# A helical minibinder against Gp37

An arginine projects from a β-strand of Gp37, a protein from Pseudomonadota, offering a binder both a charged tip to pair with and a long aliphatic stem to lean on. The rest of the site combines hydrophobic and polar strand residues with a short helix and its flanking loops.

The target sequence is: MTQPKTQTEQLLEAMRDRLQEAFGKMVMVELFPENPSGYRLNHTQGAILLAYGKSTFGGSEAGDSMFQARNIVIRLTLVFRQLNGKDGVVSYLDHIRGCLTGWFAPHCDQACRPVSEMFIGHQSGVWQYAQDFAVRATQLQIMGPESGPLLTQVRFEEDQ

The starting binder, 85 residues long, is: MEKYEKEAIELVKKILESEPEKQIELLNEYVEKHKGNLEAFKVLKEVFGKKLEENPDEPADPNTIFLFIEMTVYELEEEEKEENQ

This is the structural model for those sequences.
Amino acid sequence: MTQPKTQTEQLLEAMRDRLQEAFGKMVMVELFPENPSGYRLNHTQGAILLAYGKSTFGGSEAGDSMFQARNIVIRLTLVFRQLNGKDGVVSYLDHIRGCLTGWFAPHCDQACRPVSEMFIGHQSGVWQYAQDFAVRATQLQIMGPESGPLLTQVRFEEDQ
Amino acid sequence: MEKYEKEAIELVKKILESEPEKQIELLNEYVEKHKGNLEAFKVLKEVFGKKLEENPDEPADPNTIFLFIEMTVYELEEEEKEENQ
């Protein structure tokens, strides 16, 4: 491998792999297409498409300014040919939630938890839902050159 | 088609300005109003796609909506081809 994978890449791939392992070949599990204009459902039952959603930063538990909590939301776009029944998207919402809830993803210090589930729409025999999950990781702040406490410099107010 | 273009432009603007739950409500209103109408969805796809090309780093929420539209157009086009056989 010529470049190490980033933590966010590792998270996405780990979540994809966990879902694929849980469901085998029953549904397709893949990353959201970089060009959605060309996407075609290549599976008889459905697909789970993972995308990085957003992160928010904050929440040092010990007041340690060197560390920040990174709260990460991953969106699953579910694209299925059935709504109800064993092979339907409604059942898979439950299966996915059970698979991911309580799971510790790589580099995360809190277990994965569900955030929201939303019906997107139905047209021409395709049912689409969005399902969001959150994990928490720690972001280390990189300190610049050692210059002493910045608080002693806070006494200067910049007039600009 | 000019018939749907103004409506599609207004919808896309509202979707891109809205929170995820409202985006879905707006989409569903259009889907119900134009159910099965290939031309209405083709116009929406073209307008939405152009806006996303102008902002290629759009967050995941609008791309989920666009994926639904893309798949809807594809399926309606397949239905039209079967009628012409």

Every structure and binding outcome here comes from a structure prediction model, and none has been measured.

The arginine is the target's R75, and in the starting design it forms a salt bridge with D61 on the binder's fourth helix. That helix supplies most of the interface, running past target F32, Y39 and V79 toward Q123 and S124. The binder's second helix adds P20 and I24, which cover the patch formed by target M118 and I120.

## The start of helix 4 and the target's strands

The first candidate, E58K+A60L, improves predicted binding. Binder A60, at the start of helix 4, only grazes target A51, Y52 and R75, whereas leucine settles against G53 and R75, plausibly filling the room that a glycine leaves above a strand. In the preceding binder loop, E58 has no stable partner and K58 just brushes target E34. Elsewhere, binder M71 gains target L41, and binder T64 loses its hydrogen bond to target T77. Neither mutation is tested alone, and both pass into the working design.

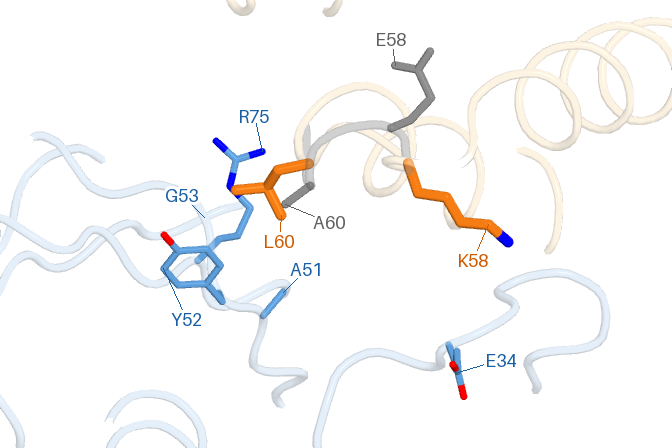
E58K+A60L is shown with target E34, A51, Y52, G53 and R75, with old side chains in gray, new ones in orange and target residues in blue. Here and below, any dashes link polar atoms that lie close in one sampled model; the description keeps to bonds found in a majority of the models.

With T64L, the modelled interface deteriorates. In the working design, this helix 4 threonine hydrogen-bonds to target R75, rests against I120 and makes a backbone hydrogen bond to Q128. Leucine is larger and has no hydroxyl, so it may suit this partly polar spot poorly. The model cannot place the variant reliably, and threonine stays.

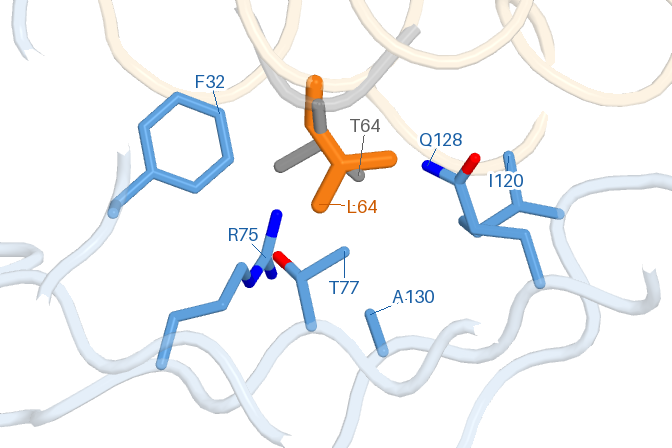
T64L is shown among target F32, R75, T77, I120 and Q128.

F68S+T72N makes the binder much less likely to bind, by the model. Binder F68, midway along helix 4, lies across the target strand from I120 to Q123 and also meets Q128, while T72, a turn further on, touches Q123. Serine cannot cover the surface that a phenyl ring does, which is a reasonable explanation, but there is no dependable pose and the two mutations cannot be separated.

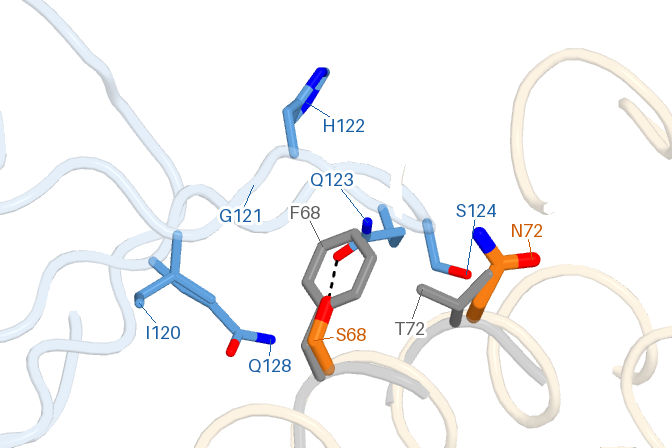
F68S+T72N appears beside target I120 through S124 and Q128.

Predicted binding is reduced by D61G. Glycine removes the carboxylate that pairs with target R75, and it also tends to loosen a helix. Either effect could account for the loss, and the modelled complex is too uncertain to distinguish them. The working design keeps its aspartate.

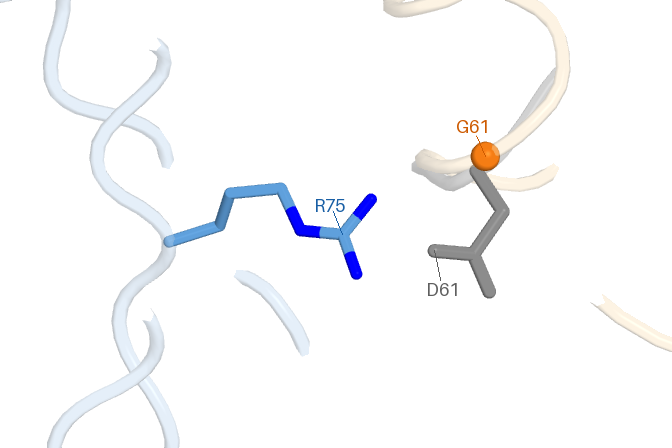
D61G is shown with target R75.

The candidate I24Y+T64Y also reduces predicted binding. Binder I24, on helix 2, and T64, on helix 4, both touch target I120, so two large rings are introduced around the same side chain, and the threonine's hydrogen bond to target R75 is given up. Crowding is possible, but no trustworthy pose emerges, and this pair alone cannot say which tyrosine is responsible.

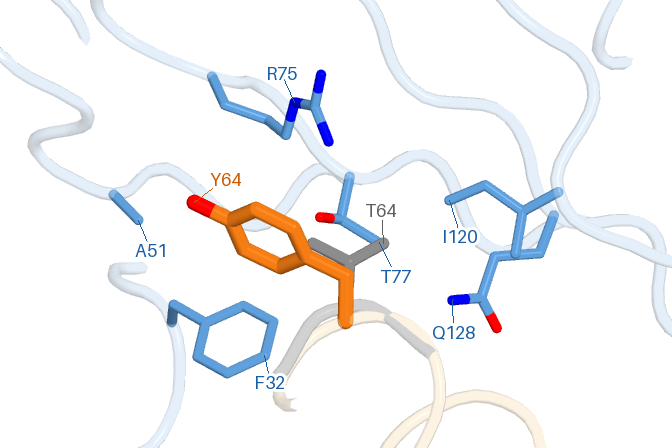
T64Y is shown among target F32, A51, R75, T77, I120 and Q128.

Under F68N+T72I, the modelled interface deteriorates sharply, leaving no well-defined binding mode. Asparagine puts a small polar amide where the binder's ring covered target G121 and its neighbours. Isoleucine keeps the branched shape of binder T72, beside target Q123, but drops the hydroxyl. Both candidates lacking F68 fare very poorly, which suggests that the ring matters, although both also alter position 72.

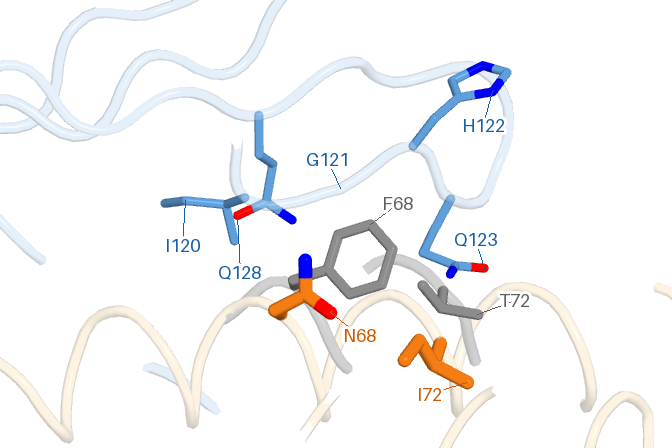
F68N+T72I appears against target I120 through Q123 and Q128.

## The loop before helix 4

K58M leaves predicted binding essentially unchanged. The lysine's glancing contact with target E34 disappears, methionine finds no lasting partner, and binder L60 picks up target A51. A positive charge here therefore seems dispensable. That hints at L60 as the source of the earlier gain, though removing E58 could also have helped. The working design retains K58.

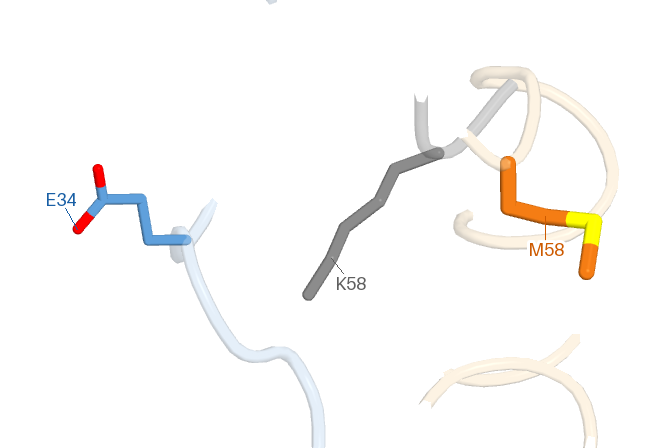
K58M is shown with target E34.

## The contact faces of helices 4 and 2

M71Y+Y74E greatly reduces predicted binding. Binder M71 nestles among target Y39, L41, V79 and V126, a hydrophobic cluster well suited to a flexible side chain, and binder Y74 lies against target R40. A rigid tyrosine may not fit the cluster, and glutamate gives up the aromatic surface at 74, even if it could in principle pair with the arginine. Without a reliable pose or either single mutation, the cause stays open.

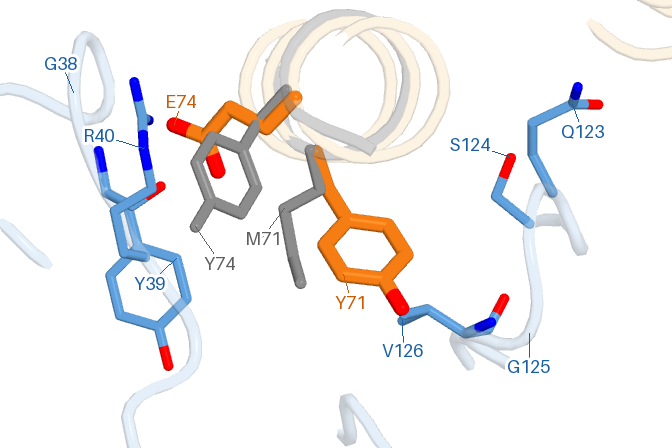
M71Y+Y74E is laid onto the earlier design's pose, with target Y39, R40, Q123, S124 and V126.

By the model, T72D is far less likely to bind, and its position on the target is unresolved. The threonine's only partner is target Q123, so the contacts do not explain the size of the drop. Aspartate may place a charge where it is hard to solvate, and it is a poor helix former. Since position 72 can matter this much alone, the earlier double mutations cannot be blamed wholly on losing binder F68.

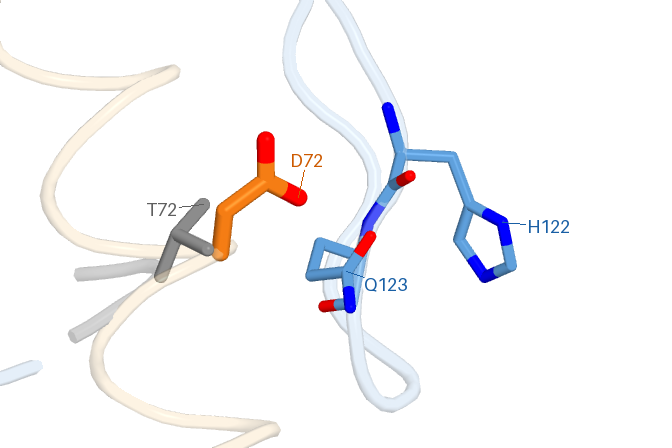
T72D is laid onto the earlier design's pose beside target H122 and Q123.

The modelled interface deteriorates severely with L67T. This leucine, in the middle of helix 4, sits against target F32, P36 and Y39, whose rings make good partners for an aliphatic side chain. Threonine is shorter, polar and less comfortable in a helix, so it probably leaves that patch poorly covered. The model settles on no convincing arrangement.

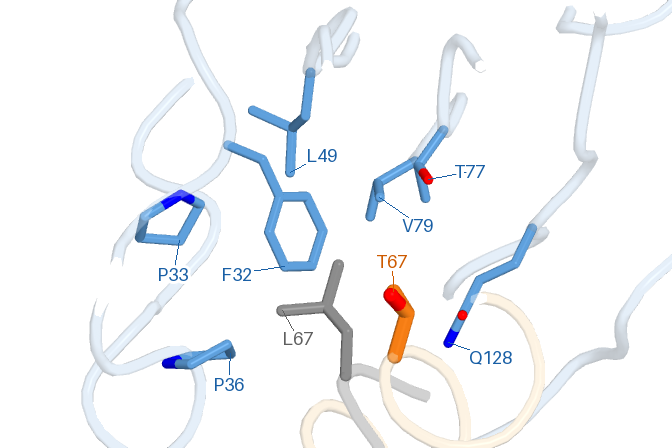
L67T is shown among target F32, P33, P36, L49 and V79.

T72F lowers predicted binding, though less than aspartate did. A large ring replaces the compact side chain next to target Q123, and the binder can no longer be placed with confidence. With both a charged and an aromatic replacement disfavored, the position appears to prefer something small and neutral.

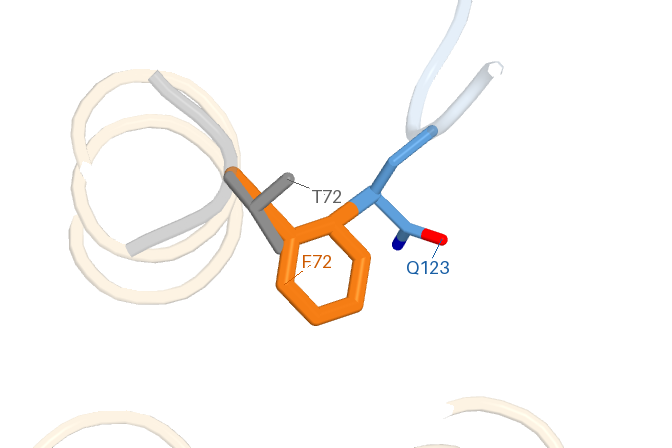
T72F appears next to target Q123.

With I24D, predicted binding falls steeply. The isoleucine gives helix 2 a hydrophobic contact with target I120. Aspartate would offer that nonpolar surface a carboxylate, likely sacrificing the packing and paying to shed water as well, though no firm pose is available to confirm it.

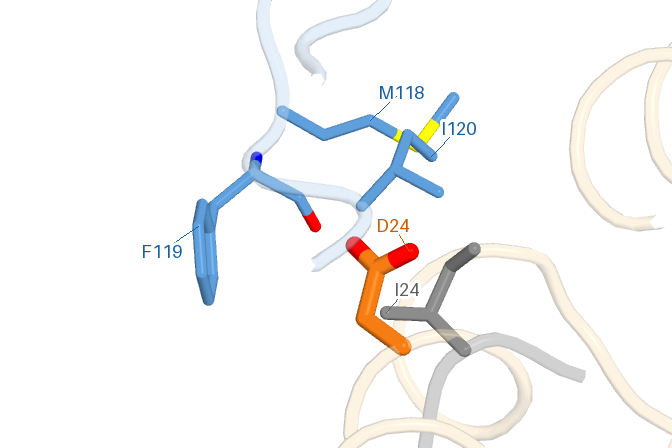
I24D is shown with target M118, F119 and I120.

T64W leaves the binder much less likely to bind in the model, with no credible docked arrangement. Tryptophan is far bulkier than the threonine that fits among target R75, I120 and Q128. Leucine, tyrosine (as part of a pair) and tryptophan have all done worse here, consistent with a tight space where a small hydroxyl-bearing residue can reach the arginine.

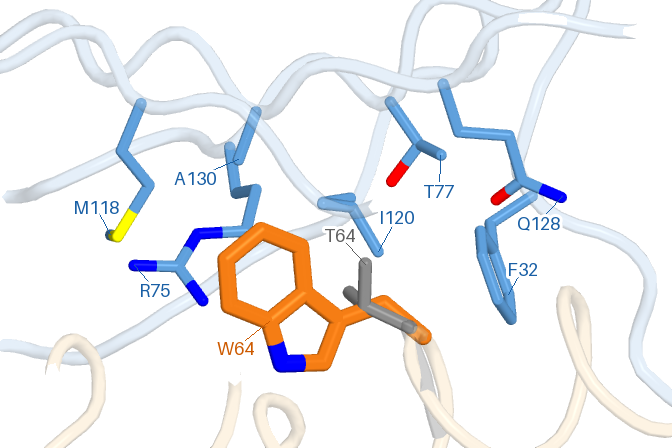
T64W is shown among target F32, R75, T77, M118, I120 and Q128.

## Beside the target's short helix

E70V improves predicted binding by a wide margin. In the working design, this helix 4 glutamate looks well employed: it touches target S37 and G38, hydrogen-bonds to the G38 backbone and forms a salt bridge with R40. Valine gives up those polar bonds and sits against target P36 and S37, while K45, on binder helix 3, gains a hydrogen bond to the S37 backbone.

Exposed salt bridges often contribute little once desolvation is paid for, so a compact nonpolar contact with the proline may be worth more. Removing the carboxylate might also free the binder's lysine to reach the target. V70 joins the working design.

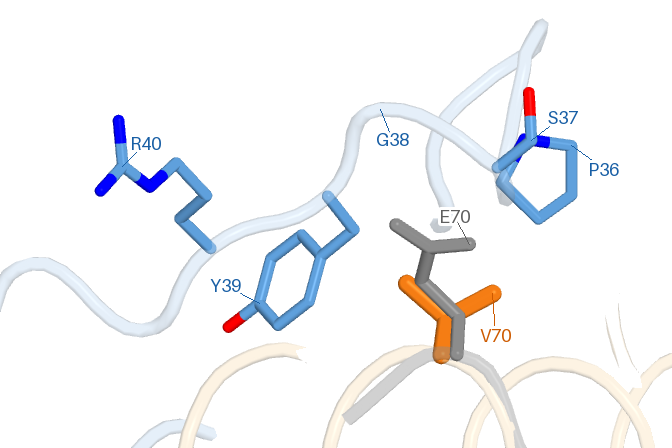
E70V is shown with target P36, S37, G38, Y39 and R40.

## Helix 2 and the flanks of the site

The modelled interface improves with I24Y. Like the isoleucine in the current working design, tyrosine lies against target M118 and I120, but it also reaches R75 with a hydrogen bond. It seems to preserve the hydrophobic cover that aspartate could not supply while adding a polar tip. This points toward T64Y as the trouble in I24Y+T64Y, although that candidate also lacked V70. Y24 is carried forward.

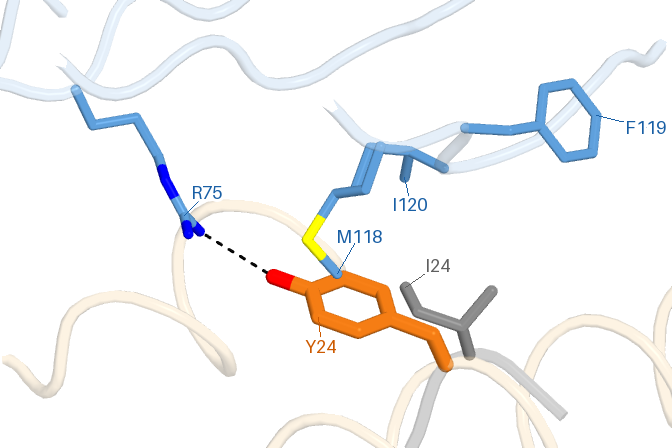
I24Y appears with target R75, M118, F119 and I120.

Y24F+F66T strongly reduces predicted binding, and the binder shifts on the target. Phenylalanine at 24 keeps target I120 but loses M118 and the hydrogen bond to R75. On helix 4, F66 had rested on target P36 and S37, whereas T66 ends up at I120, and binder T64 also loses its bond to R75. The missing hydroxyl, the missing ring at 66 or both may let the binder slip, and neither mutation is kept.

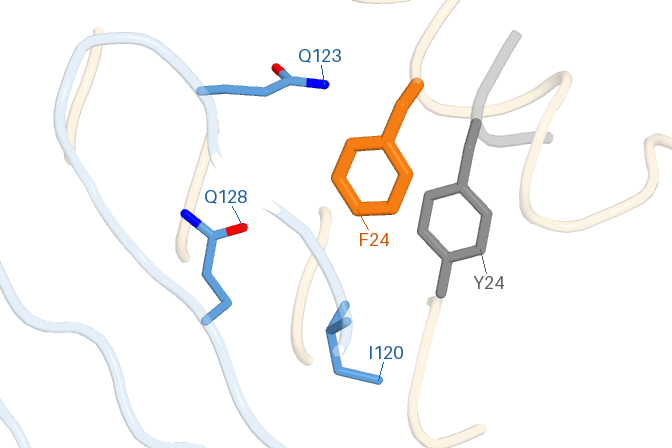
Y24F is shown with the old binder laid onto the new pose, beside target I120, Q123 and Q128.

## What Gp37 asks of a binder

The best design of the series carries I24Y+E58K+A60L+E70V. Its predicted binding is much improved over the start, and its interface is modelled with confidence.

Its sequence is: MEKYEKEAIELVKKILESEPEKQYELLNEYVEKHKGNLEAFKVLKEVFGKKLEENPDKPLDPNTIFLFIVMTVYELEEEEKEENQ

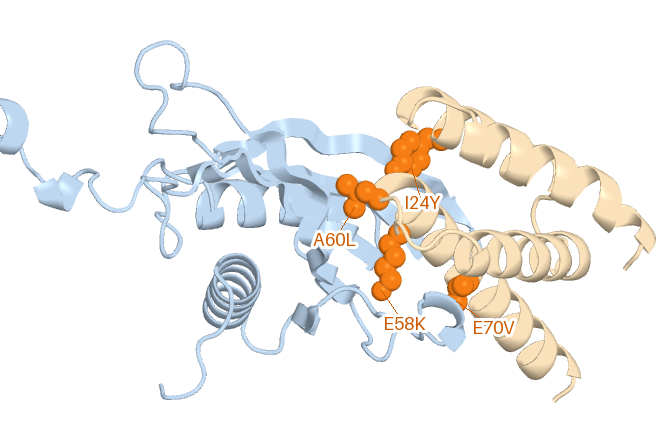
The whole final complex shows the target in pale blue and the binder in pale orange, with side chains that differ from the start as orange spheres.

The predictions favor a binder that surrounds target R75, with aspartate at 61 for the salt bridge, threonine at 64 and tyrosine at 24 for hydrogen bonds, and leucine at 60 packed alongside. The tyrosine also covers target M118 and I120.

Along helix 4 they favor a hydrophobic face: L67 against target F32, Y39 and L49, F68 over the target strand from G121 to Q123, and M71 in the cluster around target V79 and V126. Binder F66 and a compact V70 cover target P36 and S37, a small neutral T72 meets target Q123, and Y74 rests on target R40. Support for L60, F66, F68, M71 and Y74 comes only from contacts and paired mutations. At the rim, binder N28, K45, E75 and E79 make polar contacts with target I120, S37, R81 and S124 respectively, though none is probed by mutation.

The predictions disfavor bulk at binder positions 64 and 72, aspartate at 24 or 72, glycine at 61, and small polar residues in place of the hydrophobic face. Loop position 58 accepts lysine or methionine about equally. Charge pairs are best judged one at a time, since the model prefers to keep the salt bridge to target R75 but favors valine at 70 over a glutamate paired with target R40.